# Nanobody substitutions against an HTH merR-type domain

The target is a bacterial HTH merR-type domain-containing protein.

Target sequence: MHVQNYTPGEILEKVGKGLNRDKLAYFVREGYLQPQKVQRGGQVYKYYLESDLWILDRAMMYMEKYQTRPRAAFERARQEFQQTELKLE

Starting nanobody, numbered sequentially: EVQLQASGGGLVQAGGSLRLSCAASRSNFIILLMGWYRQAPGKQRELVASILSSGGTNYPDSVKGRFAISRDNAENTVYLQMNSLKPEDTAVYYCNTTVLPRLEFWGQGTQVTVSS

Folding the sequences together gives this model.
């Protein structure tokens, strides 16, 4: 069983409209997302988990549809993720 | 468990349209990704369209511009509008959901047959 990992480009492709490299970088800089970082050949590569995509997708929905501030949107998304896990256990 | 009820398949002439729908059995929780796959006899199952709860969509080149996916998050229902159908679109179409990482569910499939 493999954990699905996504590159930043794959995240941008999957989420699509409303998300660009600058906005994704902002979320990481503010600590709303914490991708895995791997250094290879003098460069740092970032990887996102499926849970990161889940949380990002929901947070984007709150920010775009309800104009929720980013921190609150990600907090709400993380609560929803935990609640979904509980409902399916 | 999440059960998926798909409908809308059938027989249609080339150039025609069909609309598939698929409802998840539980509408009170969040589903990350909903989508449609298809499988023709002797071929591997392939993605046709997928959509995130935020509305981000993904299509392979073979259907891009002809098929449109949409979803109703409140009802956990996904739709596939298929236009300009070709005989090569003939397949069993399956709806699929990803609820949590590595937790996905599949519907029973619905036959779509496009005659020339």
């Amino acid at each position: 069983m493999h954990v699905q990992n996504y590159t930043p480009g794959e995240i941008l492709e999957k989420v699509g409209k409303g998300l660009n490299r600058d906005k994704l970088a902002y979320f990481v800089r503010e600590g709303y997302l914490q991708p895995q970082k791997v250094q290879r050949g003098g460069q740092v590569y970032k990887y996102y988990l499926e849970s990161d995509l889940w949380i990002l997708d929901r947070a984007m929905m709150y920010m775009e549809k309800y104009q929720t501030r980013p921190r609150a949107a990600f907090e709400r998304a993380r609560q929803e993720f935990q609640q979904t896990e509980l409902k399916l256990e | 468990e999440v059960q998926l009820q798909a409908s809308g398949g059938g027989l249609v002439q080339a150039g025609g349209s069909l609309r598939l729908s698929c409802a998840a059995s539980r509408s009170n929780f969040i589903i990350l990704l909903m989508g449609w796959y298809r499988q023709a006899p002797g071929k591997q199952r392939e993605l046709v369209a997928s959509i995130l709860s935020s509305g981000g969509t993904n299509y392979p080149d073979s259907v891009k511009g002809r098929f449109a996916i949409s979803r109703d998050n409140a009802e956990n229902t996904v739709y596939l509008q298929m236009n300009s159908l070709k005989p090569e679109d003939t397949a069993v179409y399956y709806c699929n959901t990803t609820v949590l990482p590595r937790l996905e569910f599949w519907g029973q499939g619905t036959q779509v047959t496009v005659s020339s």

Every structure and binding effect here is a computed prediction, with nothing measured.

## Across the three CDR loops

Problem: Binder T98, in CDR3, has no consistent target contact. Is tighter or looser binding predicted after T98S?

Solution: Looser, so the starting design remains the current lead. The mutant cannot be placed reliably. Threonine's methyl group may support the loop, but the contacts offer no explanation.

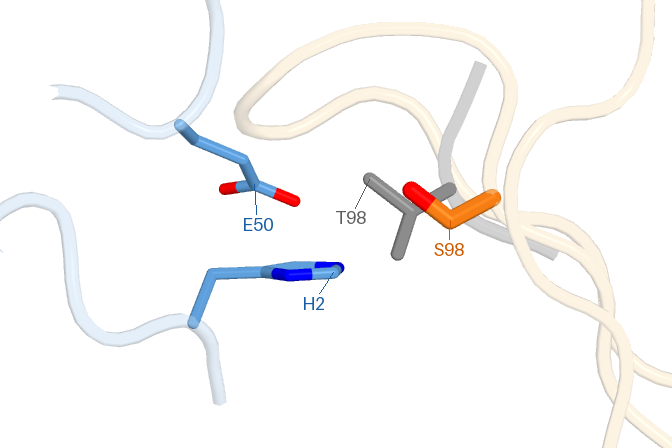
T98S near target H2 and E50, with the old side chain gray, the new one orange and target residues blue. Throughout, dashed lines are the polar contacts of just the one model drawn; a bond that most other predictions lack is treated as absent in the text.

Problem: Binder N58, in CDR2, also lacks a lasting contact. Would N58D be a step backward?

Solution: Yes, predicted binding worsens, and the substitution is dropped. The binding position becomes uncertain, with no direct contact to explain why.

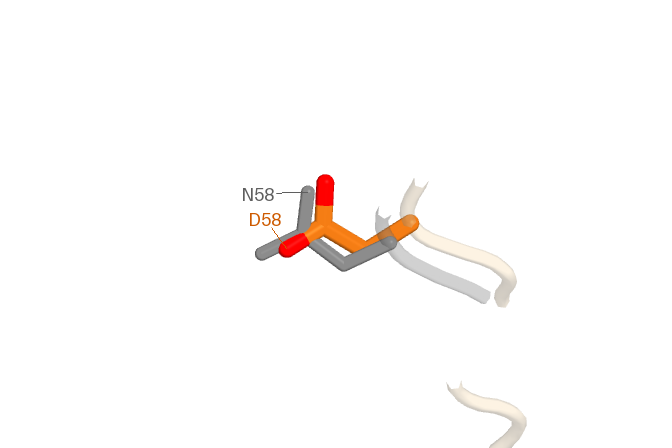
N58D, with no target residue close enough to draw.

Problem: Binder L32, in CDR1, rests against target W54 and D57. What consequence does L32T have?

Solution: Predicted binding becomes stronger, making this the current lead. T32 touches target W54 and R58, while binder N28 gains contact with K87 and binder S54 with M60. The shorter side chain may let neighbouring loops settle differently.

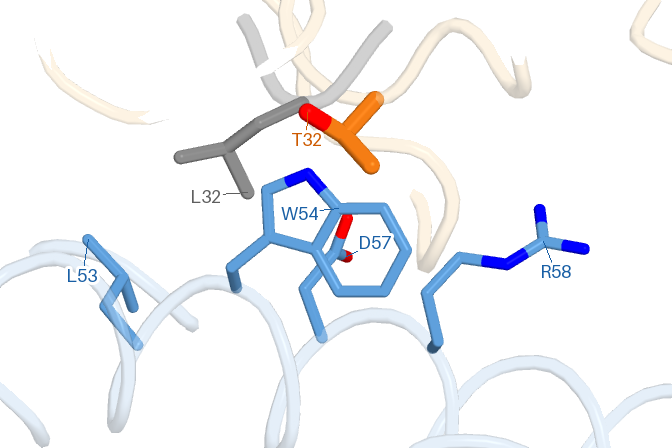
L32T beside target L53, W54, D57 and R58.

Problem: With T32 in place, binder N58 still has no regular partner. Does N58D now weaken or strengthen the grip?

Solution: Neither; the predicted grip is essentially unchanged, and N58 stays. D58 finds no partner either. Its earlier penalty apparently depends on the surrounding sequence.

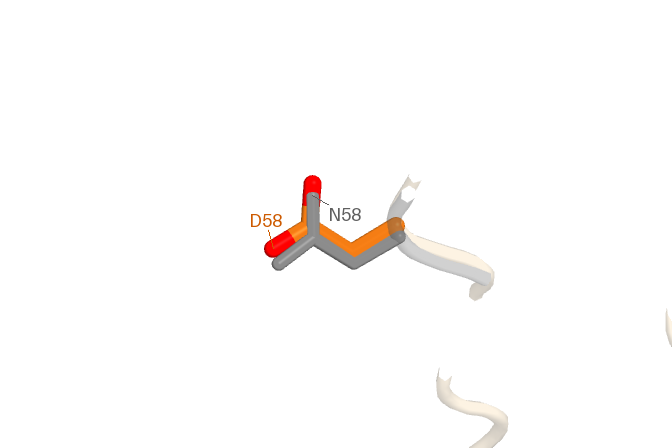
N58D in the T32 background, with no target residue near enough to show.

## CDR2 and the surface around target D57

Problem: Binder S53 and S54 hydrogen-bond to target D57 through backbone and side chain. Both touch M61, and S54 also touches M60. Binder L100 lies against target F81, T84, E85 and L88. Do S53H, S54D and L100S together undermine the current lead?

Solution: Yes, severely in the prediction, and all are discarded. No dependable arrangement emerges. Lost hydroxyls, repulsion from D57 and lost hydrophobic contact could each contribute.

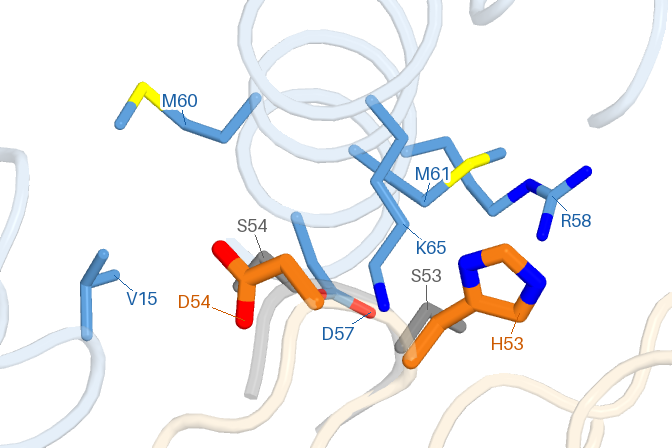
S53H and S54D overlaid on the earlier pose, near target D57, M60 and M61.

Problem: Binder S54 bonds to target D57 beside M60 and M61. Tighter or looser after S54R alone?

Solution: Much looser, by prediction, so serine stays. The complex is left uncertain. Although arginine could pair with aspartate, this spot probably needs a small hydrogen-bonding group.

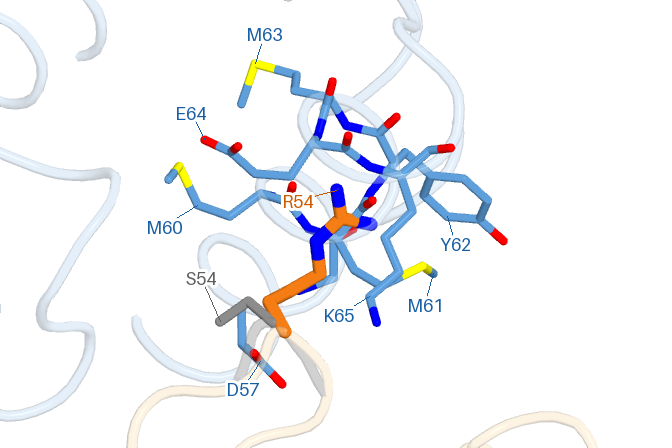
S54R overlaid on the earlier pose, near target D57, M60, M61 and E64.

Problem: Binder G56 only grazes target K14 and V15. Would G56E be a step backward?

Solution: Yes, predicted binding worsens sharply, and glycine is kept. The mutant has no reliable placement despite the nearby lysine. The turn may need glycine's flexibility or lack room for a side chain.

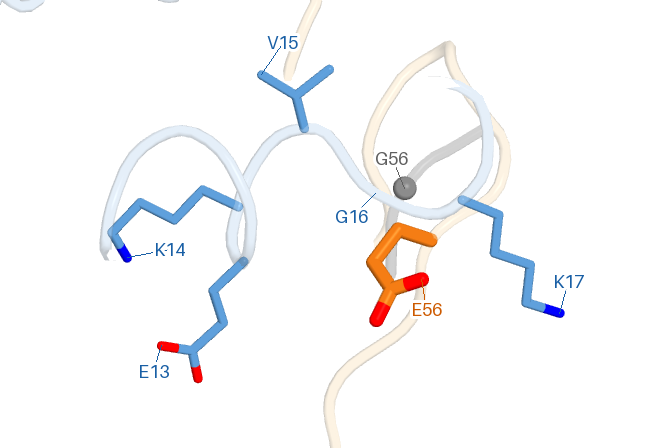
G56E near target E13, K14 and V15.

Problem: Binder S53 bonds to target D57 and touches M61. What does S53R do to binding?

Solution: Predicted binding becomes weaker, so S53 remains. The nanobody adopts a different pose, with R53 making a backbone hydrogen bond to target E50. Arginine probably cannot fit where serine meets D57.

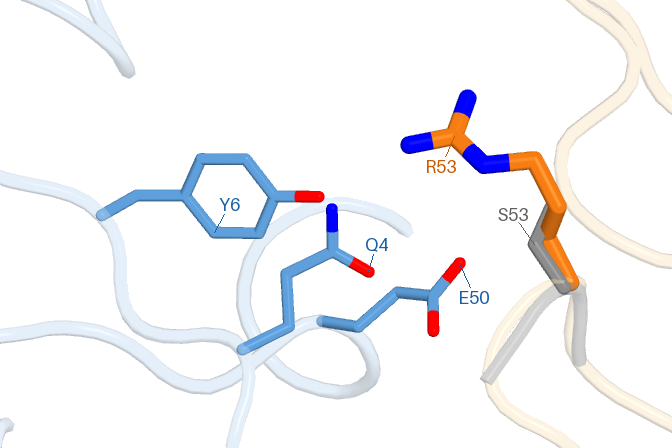
S53R near target Q4, Y6 and E50, with the old binder overlaid on the new pose.

Problem: Binder F29 touches target L88, binder L52 touches V15 and D57, and binder S53 bonds to D57. Do F29Y, L52Y and S53A weaken or strengthen the grip?

Solution: They greatly weaken the predicted grip and are rejected. No convincing complex results. Alanine loses a hydroxyl and the tyrosines add bulk, but their effects cannot be separated.

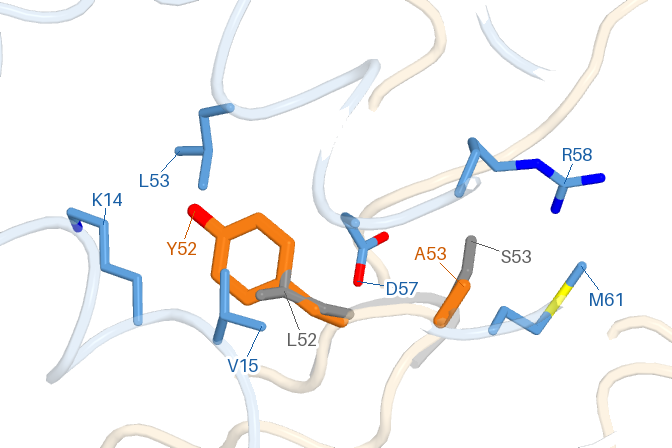
L52Y and S53A near target K14, V15, D57 and M61.

## Side chains facing target W54 and V15

Problem: Binder T32 sits against target W54 and R58. Does T32P undermine what the current lead does well?

Solution: Yes, predicted binding falls steeply, and T32 stays. The placement becomes unreliable, perhaps because proline restricts the CDR1 backbone and removes its amide hydrogen here.

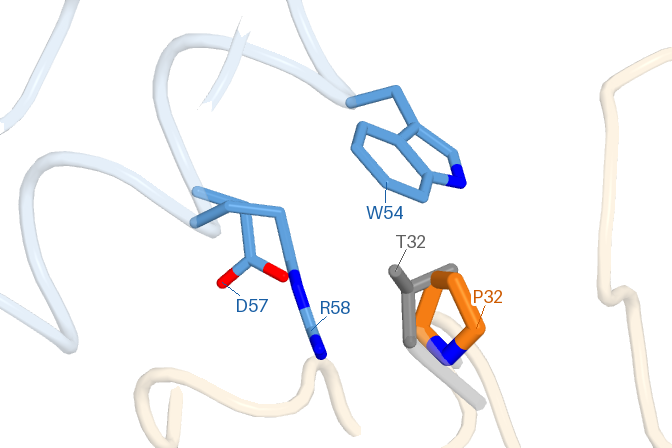
T32P beside target W54, D57 and R58.

Problem: Binder L52 contacts target V15 and D57. Tighter or looser binding after L52I?

Solution: Looser is the prediction, so leucine remains. The mutant has no well-defined position. Isoleucine is equally large but branches nearer the backbone, suggesting that shape matters.

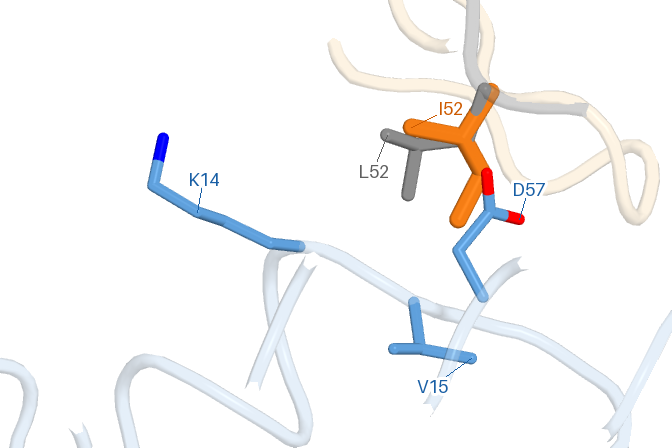
L52I beside target K14, V15 and D57.

Problem: Would L52G, at the same contact with target V15 and D57, be a step backward?

Solution: Yes, a large predicted one, and it is dropped. Again the placement is uncertain. Removing the side chain presumably leaves V15 uncovered and loosens CDR2.

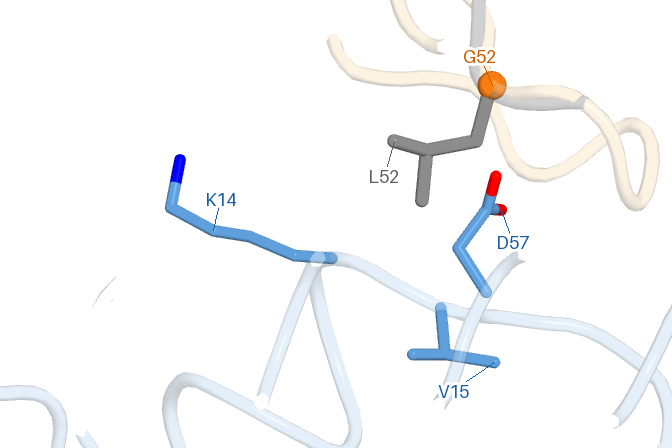
L52G beside target K14, V15 and D57.

Problem: Binder I30, in CDR1, touches target W54, R58 and E80. What consequence does I30V have?

Solution: Essentially none is predicted, and the current lead keeps I30. V30 reaches the same three residues, probably because it preserves the branching next to the backbone.

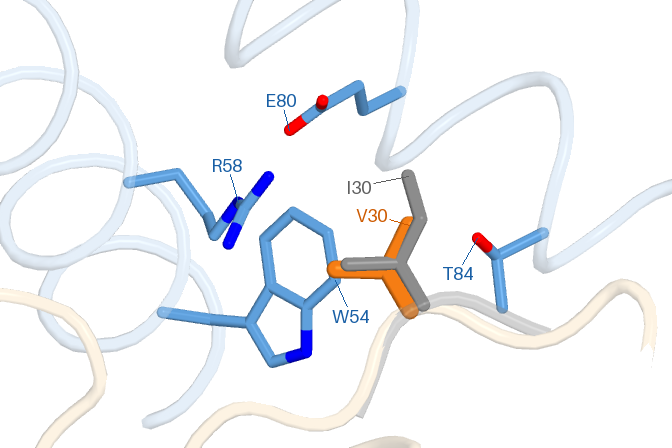
I30V among target W54, R58, E80 and T84.

Problem: Binder T32 touches target W54 and R58, while binder M34 and N58 lack consistent contacts. Do T32F, M34P and N58D together weaken or strengthen the grip?

Solution: They strengthen the predicted grip, and all three enter the current lead. F32 lies against target E50, L53 and W54, D58 forms a salt bridge with target K14, and P34 has no lasting contact. Binder L52 gains K14, while binder S54 loses its close packing with D57 and M61 but retains its hydrogen bonds. Aromatic contact and charge pairing may both help, though no single substitution can be credited.

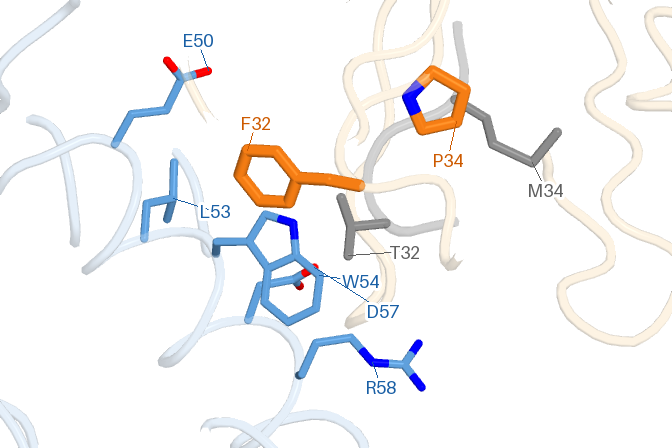
T32F and M34P near target E50, L53, W54 and D57.

## CDR3 and its neighbouring loops

Problem: Binder L52 touches target K14, V15 and D57, binder S54 bonds to D57, and binder T98 brushes E50. Do L52A, S54H and T98H undermine the current lead?

Solution: Yes, predicted binding is far weaker, and none is kept. The complex cannot be modelled with confidence. Other replacements at each position also fare poorly, so any could be responsible.

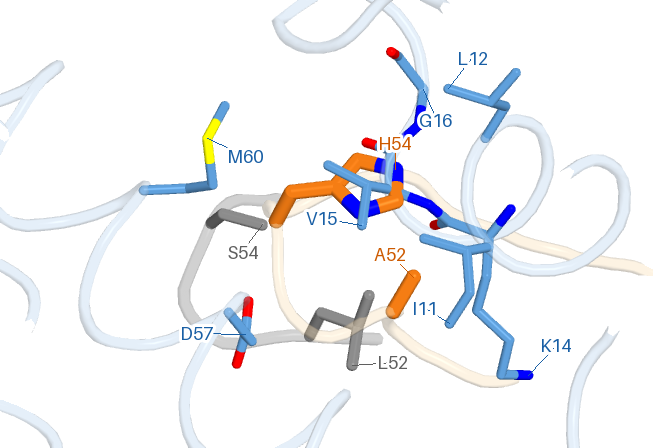
L52A and S54H overlaid on the earlier pose, near target K14, V15, D57 and M60.

Problem: Binder R102, in CDR3, touches target V3. Tighter or looser binding after R102P?

Solution: Tighter, by prediction, and this mutant becomes the current lead. P102 has no consistent contact itself, but binder P101 trades target S51 and F81 for W54. Consecutive prolines may stiffen the loop in a useful shape.

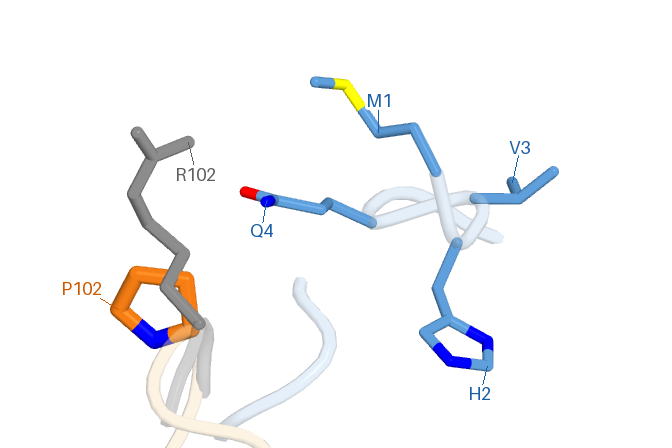
R102P near target M1, H2, V3 and Q4.

Problem: Binder I30 touches target W54, R58 and E80; binder L52 touches K14, V15 and D57; binder L100 touches F81, T84, E85 and L88. Would I30V, L52K and L100F be a step backward?

Solution: Yes, predicted binding worsens greatly, and the set is discarded. No trustworthy placement remains. Since I30V alone is neutral in an earlier background, suspicion falls on lysine near target K14, the bulkier phenylalanine, or both.

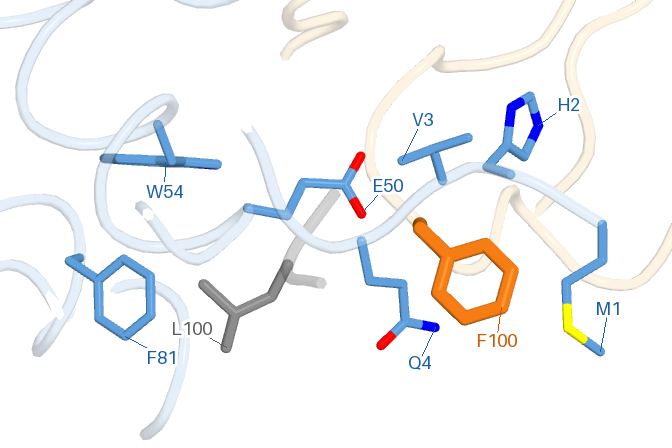
L100F overlaid on the earlier pose, near target E50, W54 and F81.

Problem: Binder L100 nestles among target F81, T84, E85 and L88. What consequence does L100S alone have?

Solution: Predicted binding becomes much weaker, so L100 stays. The mutant's position is uncertain. Small, polar serine probably cannot cover the nonpolar surface around F81 and L88.

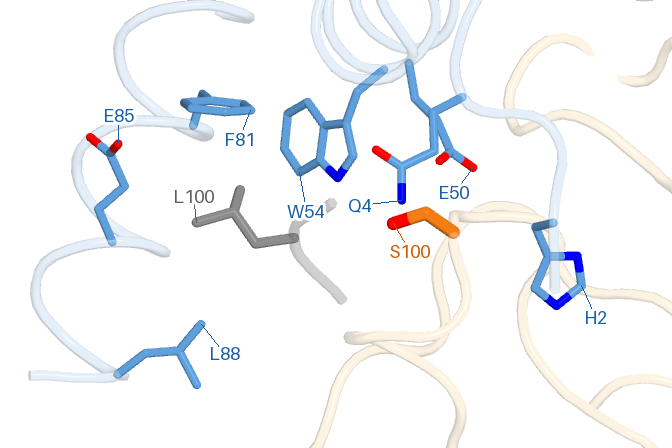
L100S overlaid on the earlier pose, near target F81, E85 and L88.

Problem: Binder I30 contacts target W54, R58 and E80. Does I30L weaken or strengthen the grip?

Solution: It markedly weakens the predicted grip and is not kept. No reliable complex emerges. With valine tolerated, the site seems to prefer branching at the first side-chain carbon, which leucine lacks.

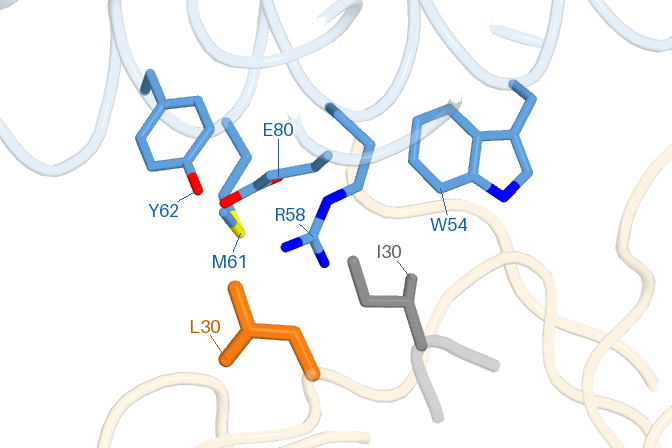
I30L among target W54, R58, M61 and E80.

## What the target wants from a binder

The best design carries L32F, M34P, N58D and R102P. Its predicted binding is far better than the start's, with moderate confidence in the modelled interface.

Final sequence: EVQLQASGGGLVQAGGSLRLSCAASRSNFIIFLPGWYRQAPGKQRELVASILSSGGTDYPDSVKGRFAISRDNAENTVYLQMNSLKPEDTAVYYCNTTVLPPLEFWGQGTQVTVSS

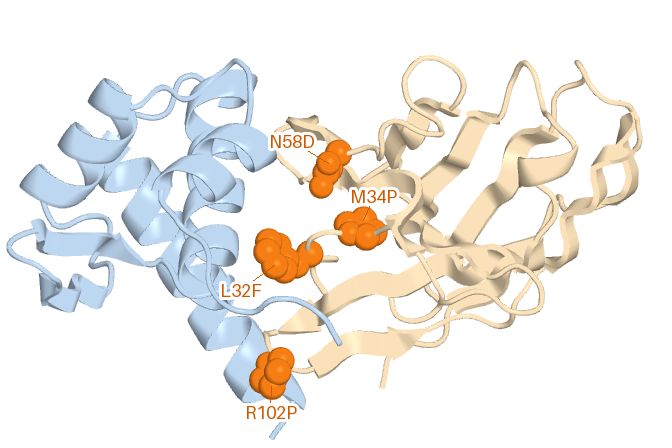
The final complex, with the target pale blue, the binder pale orange and side chains differing from the start as orange spheres.

The predictions favor small hydroxyl side chains at binder 53 and 54, bonding to target D57, with leucine at 52 and glycine at 56 beside target K14 and V15. Around target W54, they favor isoleucine or valine at binder 30 and a backbone hydrogen bond from binder V99. Threonine at binder 32 improves on leucine, and phenylalanine does better still when accompanied by P34 and D58. That aspartate pairs with target K14 in the combination but offers no predicted gain alone.

In CDR3, the predictions favor T98, proline at 102, and leucine at 100 against target F81 and L88. Binder F29 and L103 also touch L88, though neither is tested alone. They disfavor bulky replacements for the CDR2 serines, glutamate at binder 56, proline at 32, serine at 100, and even the conservative-looking swaps I30L and L52I.